User: A protein surface that mixes acidic, polar and greasy side chains asks a binder to match charges and fit snugly at once. How can an 89-residue minibinder do that against a DinB-like domain-containing protein from Acidobacteriota?

Target sequence: MNELAQALIGDSYAAKPAHIVEGLSDDLVHKKIPNTPHTIYEELWHIAFWQQVTLDWVQGIETPFPDKPSDGFPSELETASETWDQLCKRFLQTAEQAAASARDTRRLDEPIRCPSRPGSPVRIMSVRDQLISLASHNAYHLGRIVVLRQLNQAWPPASGGYSW

Starting binder: SRRRRRRKRRKMIKLAFVAFVNKIKMNGQTGASDDELSREFDDFMDKYGGDAFDDPELRERLKEILRRMKEDGKINIDSAREEMDEFLS

In silico complex, binder last:
Amino acid sequence: MNELAQALIGDSYAAKPAHIVEGLSDDLVHKKIPNTPHTIYEELWHIAFWQQVTLDWVQGIETPFPDKPSDGFPSELETASETWDQLCKRFLQTAEQAAASARDTRRLDEPIRCPSRPGSPVRIMSVRDQLISLASHNAYHLGRIVVLRQLNQAWPPASGGYSW
Amino acid sequence: SRRRRRRKRRKMIKLAFVAFVNKIKMNGQTGASDDELSREFDDFMDKYGGDAFDDPELRERLKEILRRMKEDGKINIDSAREEMDEFLS
């Protein structure tokens, strides 16, 4: 059992990512809830954004660090150009790629170049460090999605699972 | 730089066109007349498209692509992305 791969795509501590995004309507994922900063769609898009940046860096592609925090959330056009189903597919496909990288144990200690904010030097990190950071970041935002689903009486999915 | 500005312009064109095609599909307007879709396209780009769509030649070329997509029954996001990758290549 590869615990890092399980943290990215499996059910190690909480429901697996595929279960967390299961069974949601287009209307629900775009619903704005008072006193929450982002919709379900925006939270998953944010996850997918950083997941792709992480995969790029693991692959030796020096994708720039975003210029401002809002770059990690979808614009109105970006939201309109990708359906919830397409976003879920992209998220789960890239999560599987990240899990595959976690299973490539020969590379986990390999140094990779990770761009920083403008004006800061490029970070040299391990593949392992980046994948741990990704898993932690994903868990945080997936937790927000579960709460948003709970606030809309849409958790757990019809397939079952704990109510928490 | 000039290269960075060209890349941003191309990204905006792709996003706006794909978003419009998705809007038409989601609203059940895939069978609307060419004139109606042309008017909807102009209204959409006036609101969301930005400076790139101040170019009337760009608008007409994209409307031709849209009309072909409608004729071929391909008013959907995936086809719109393919058309934009070709158009912007």

Advisor: All the structures and outcomes here are computed, and none is measured. The starting binder has no reliably placed binding mode. Each mutant is compared with the parent sequence, the best design up to that point.

User: Would N22A make a stronger or a weaker candidate?

Advisor: Weaker, the predictions suggest. Binder position 22, in helix 1, loses an amide capable of hydrogen bonding. Neither version docks convincingly, so contacts cannot explain the difference.

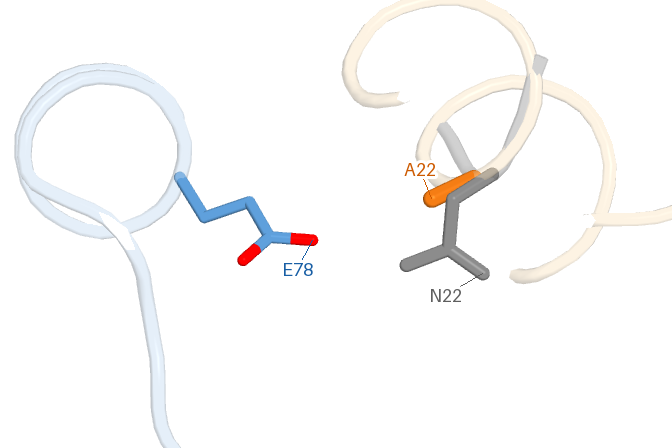
N22A near target Glu78, with the old binder laid onto the new pose; old side chains are gray, new ones orange and target residues blue. Here and below, any dashes link polar atoms that lie close in one sampled model; the text goes by what most predictions agree on, which may be fewer bonds.

User: How would you describe the impact of N22M on binding?

Advisor: Negative, by prediction. Methionine is longer and greasier than asparagine, and the placement stays uncertain. Both nonpolar replacements fall short, hinting that the amide is useful.

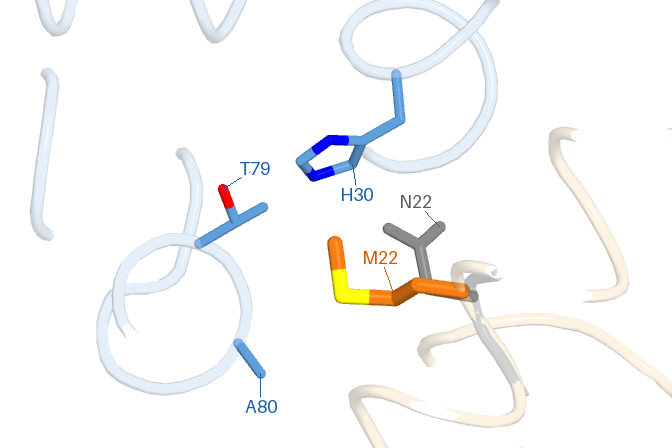
N22M near target His30, Thr79 and Ala80, with the old binder laid onto the new pose.

User: Does R3E with L15V compromise recognition?

Advisor: No, predicted recognition improves, and both enter the parent sequence. A defined binding mode emerges, with binder Val15 in helix 1 resting against target Leu77 and Glu78. Binder Glu3 makes no lasting contact. The compact valine may fit better, or glutamate may temper the arginine-rich N-terminus; the effects are not separated.

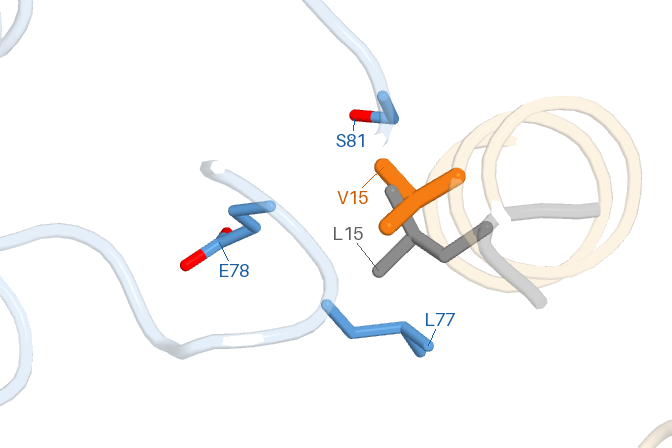
L15V beside target Leu77, Glu78 and Ser81.

User: How would binding shift with R7Q, M12F and V18A?

Advisor: It is predicted to weaken. In the parent's helix 1, Arg7 hydrogen-bonds to target Thr63, Met12 grazes target Leu77, and Val18 lies against target Ser81. The mutant no longer docks reliably. Lost reach, added bulk or lost packing could each contribute.

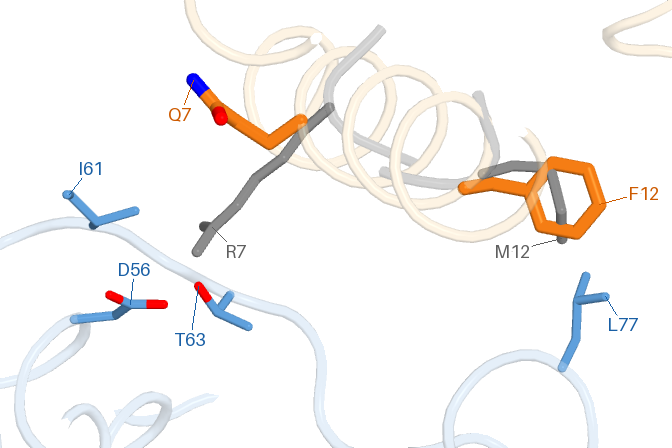
R7Q and M12F with target Asp56, Ile61, Thr63 and Leu77, the mutant laid onto the earlier pose.

User: Is A19N affinity-enhancing, affinity-reducing or neutral?

Advisor: Strongly affinity-reducing, as modelled. Binder Ala19 in helix 1 nestles against target Leu77 and Ala80. With asparagine the binding mode dissolves, probably because a larger, polar group suits this tight nonpolar spot poorly.

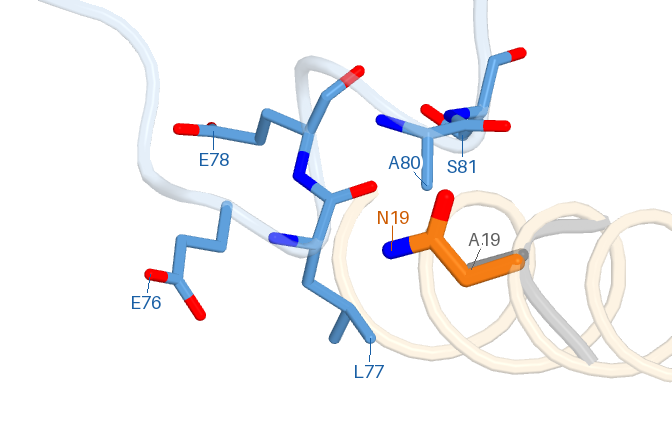
A19N with target Glu76, Leu77, Glu78, Ala80 and Ser81, the mutant laid onto the earlier pose.

User: Would Y48M be a stronger or a weaker candidate?

Advisor: Much weaker, the computation suggests. Binder Tyr48 in helix 2 leans on target Leu77, and the methionine mutant finds no dependable position. A flexible chain may be a poor substitute for a broad, rigid ring.

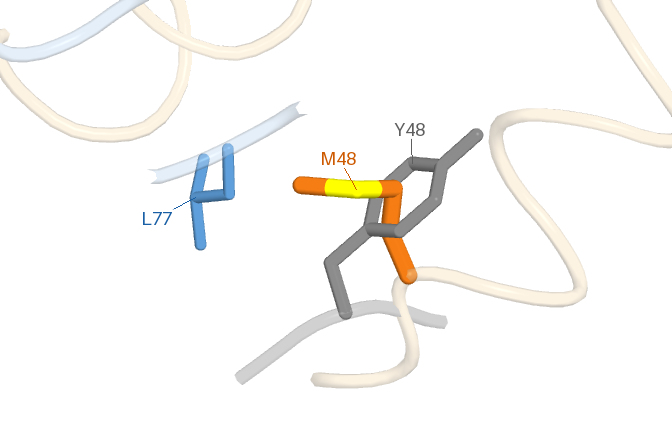
Y48M beside target Leu77.

User: What is the impact of M26K?

Advisor: Positive, by prediction, so it joins the parent sequence. Neither methionine nor lysine at this helix 1 position keeps hold of the target, so contacts leave the gain unexplained.

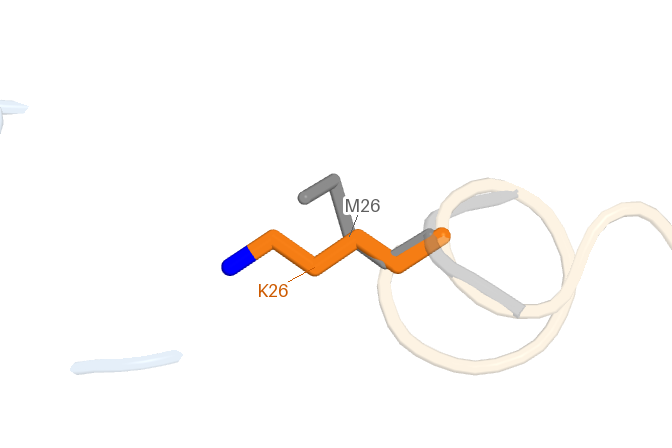
M26K, with no target residue close enough to draw.

User: Do R7K, K11E and F44A together compromise recognition?

Advisor: Yes, predicted recognition suffers badly. In the parent, Arg7 brushes target Ile61 and Thr63, Lys11 in helix 1 forms a salt bridge with target Glu78, and Phe44 in helix 2 presses on target Leu77. The mutant's placement is uncertain. Facing one acid with another and removing a ring are both plausible causes, but neither is isolated.

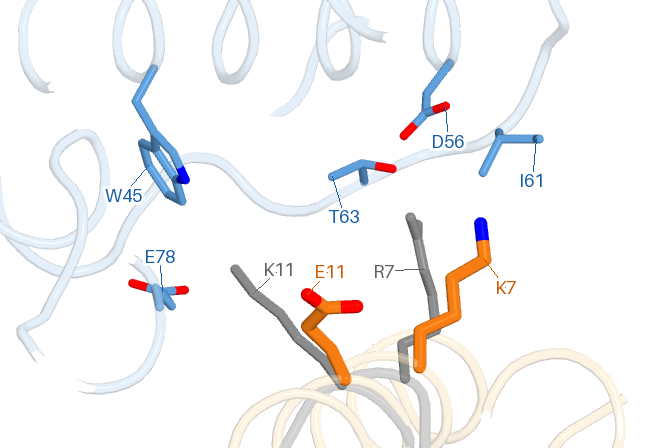
R7K and K11E with target Trp45, Asp56, Ile61, Thr63 and Glu78, the mutant laid onto the earlier pose.

User: How would binding shift with I77V?

Advisor: It is expected to weaken sharply. Binder Ile77 in helix 4 sits against target Thr83. Valine is only one carbon smaller, yet reliable docking is lost, suggesting that this contact needs isoleucine's reach.

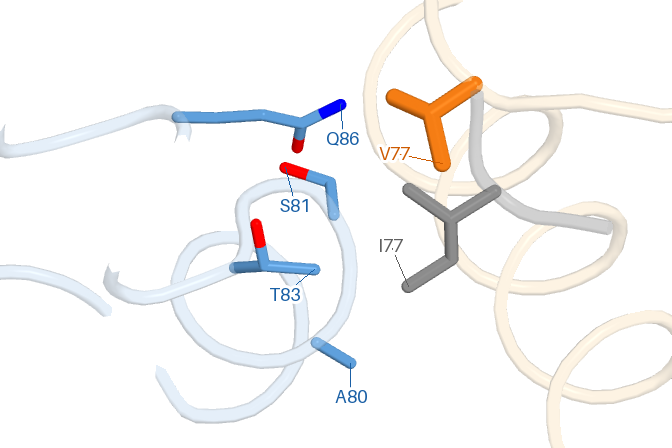
I77V near target Ala80, Ser81, Thr83 and Gln86.

User: How would you categorise N22T, I77V and D78N together?

Advisor: Strongly affinity-reducing, in the prediction. The parent's Asn22 hydrogen-bonds to the backbone of target Ala80, its Ile77 meets target Thr83, and its Asp78 in helix 4 hydrogen-bonds to target Gln86. The mutant has no settled binding mode. Since I77V alone does comparable harm, this says little about the other two.

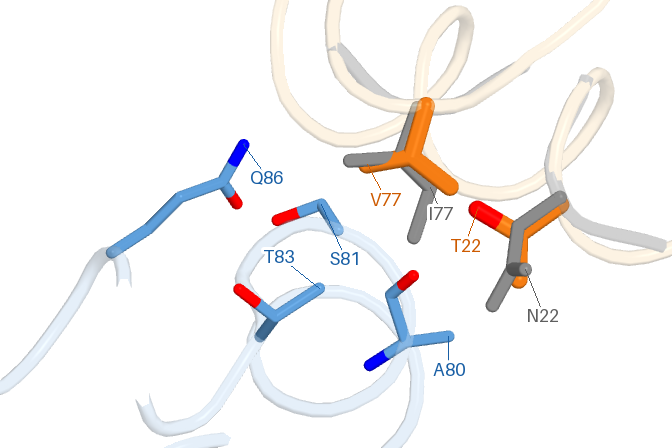
I77V and N22T with target Ala80, Ser81, Thr83 and Gln86, the mutant laid onto the earlier pose.

User: Is V15N a stronger or a weaker candidate?

Advisor: Far weaker, as modelled. Binder Val15 fits against target Leu77 and Glu78, whereas the asparagine mutant cannot be placed reliably. The two side chains are similar in size, so polarity is the likely trouble beside that leucine.

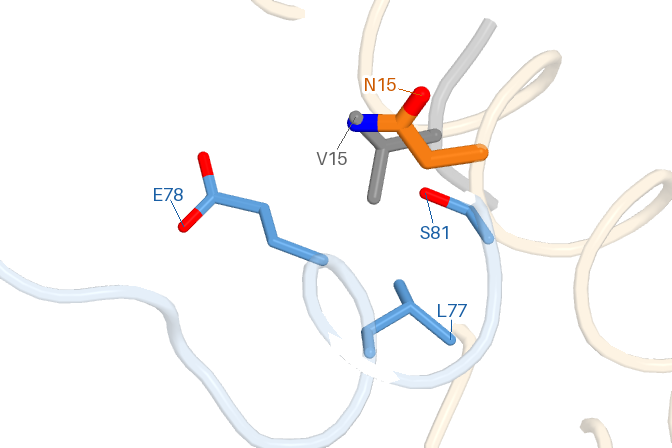
V15N beside target Leu77, Glu78 and Ser81.

User: What is the impact of V15I, I77R and R81A?

Advisor: Very negative, by prediction. Besides altering the binder's Val15 and Ile77 packing sites, this removes its Arg81 in helix 4, which hydrogen-bonds to the backbone of target Ser81, forms a salt bridge with target Glu82 and touches target Gln86. Docking becomes uncertain, and no single replacement can be blamed.

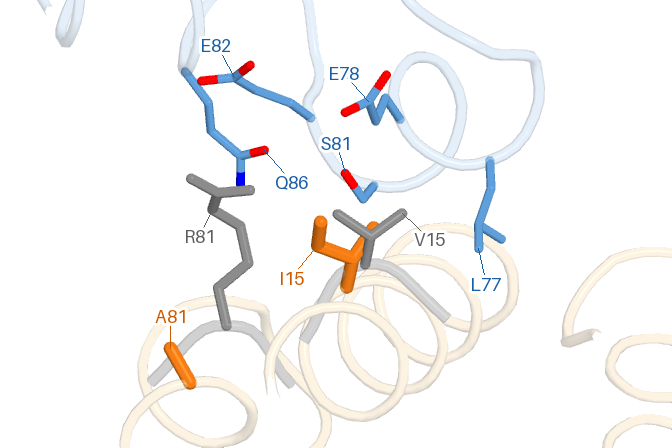
V15I and R81A with target Leu77, Glu78, Ser81, Glu82 and Gln86.

User: Do R4I, V15L and F44Y compromise recognition?

Advisor: Yes, predicted recognition declines, although the binder stays docked. In helix 1, its Ile4 keeps arginine's contact with target Pro64 but loses the salt bridge to target Asp67. Binder Leu15 still meets target Leu77 and Glu78, and binder Tyr44 still meets Leu77. The lost charge pair or the extra bulk might be responsible.

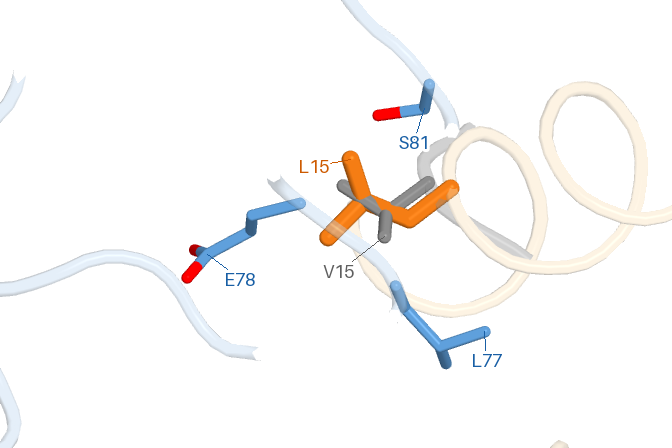
V15L beside target Leu77, Glu78 and Ser81.

User: How would binding shift with D78H?

Advisor: It is predicted to weaken. Binder Asp78 hydrogen-bonds to target Gln86, and with histidine the binding mode becomes doubtful. A bulkier, mostly neutral ring probably cannot reproduce the short carboxylate's geometry.

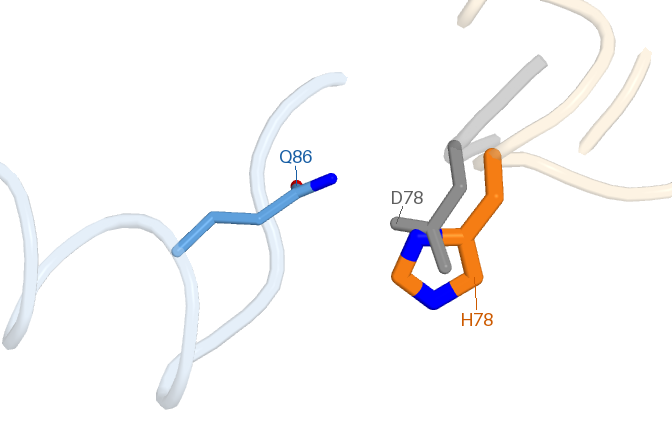
D78H beside target Gln86.

User: How would you categorise R4Y?

Advisor: Strongly affinity-enhancing, as computed, and it enters the parent sequence. Binder Arg4 touches target Pro64 and pairs with target Asp67. Tyrosine gives up that salt bridge but lies against both Thr63 and Pro64 in this target loop. Aromatic rings pack well against proline, which may outweigh the charge pair.

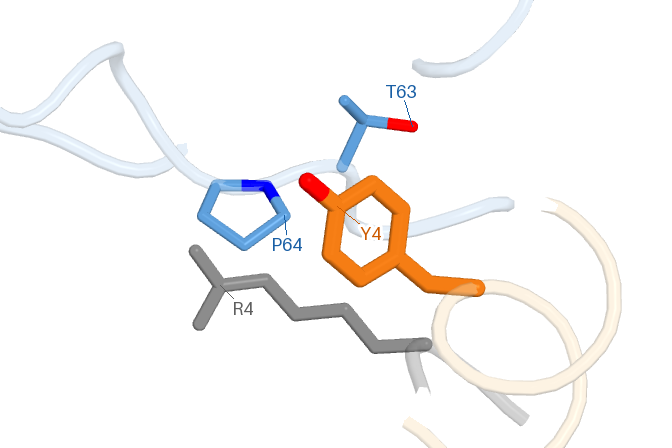
R4Y with target Thr63 and Pro64, the old binder laid onto the new pose.

User: Would K8Q, T30D and R81T make a stronger or a weaker candidate?

Advisor: Stronger, by prediction, and all three are kept. Binder positions 8, in helix 1, and 30, in a loop, make no persistent target contact before or after. Binder Thr81 retains arginine's hydrogen bond to target Gln86 but drops those to target Ser81 and Glu82, including the salt bridge. Meanwhile binder Ala19 picks up contact with target Ala80. Closer seating or reduced positive charge might help, but the credit cannot be divided.

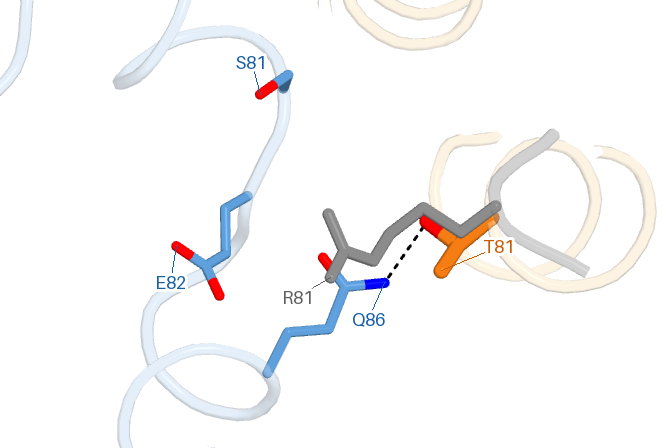
R81T with target Ser81, Glu82 and Gln86.

User: Which design is best overall, and what does this target want?

Advisor: The best carries R3E, R4Y, K8Q, L15V, M26K, T30D and R81T. It is predicted to be far better than the start, with a confidently modelled interface.

Final binder: SREYRRRQRRKMIKVAFVAFVNKIKKNGQDGASDDELSREFDDFMDKYGGDAFDDPELRERLKEILRRMKEDGKINIDSATEEMDEFLS

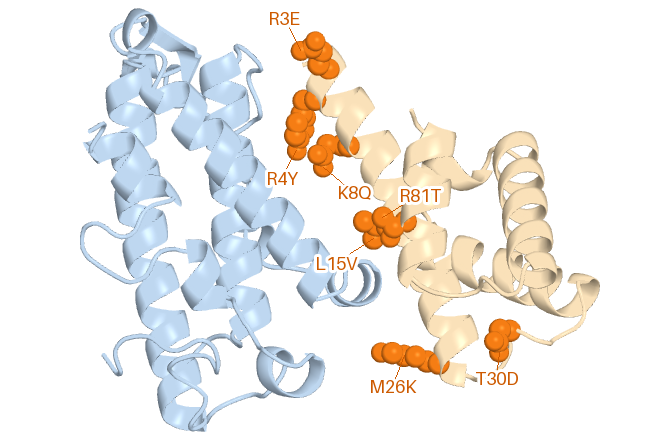
The whole final complex, with the target pale blue, the binder pale orange and side chains that differ from the start as orange spheres.

The predictions favor a nonpolar cluster around target Leu77, built from the binder's compact Val15, small Ala19 and aromatic Phe44 and Tyr48. Binder Val18 covers target Ser81, binder Ile77 reaches target Thr83, and an aromatic ring at binder position 4 lies on target Thr63 and Pro64.

Around that packing, they favor matched polar partners. Binder Arg7 pairs with target Asp56 and hydrogen-bonds to Thr63, while binder Lys11 pairs with target Glu78. Binder Asn22 bonds to the backbone of target Ala80, and binder Asp78 and Thr81 both bond to target Gln86.

On the binder, they disfavor asparagine at 15 or 19, methionine at 48, valine at 77, histidine at 78, and alanine or methionine at 22. Salt bridges to target Asp67 and Glu82 appear dispensable, so the predictions favor close fit over keeping every charge pair.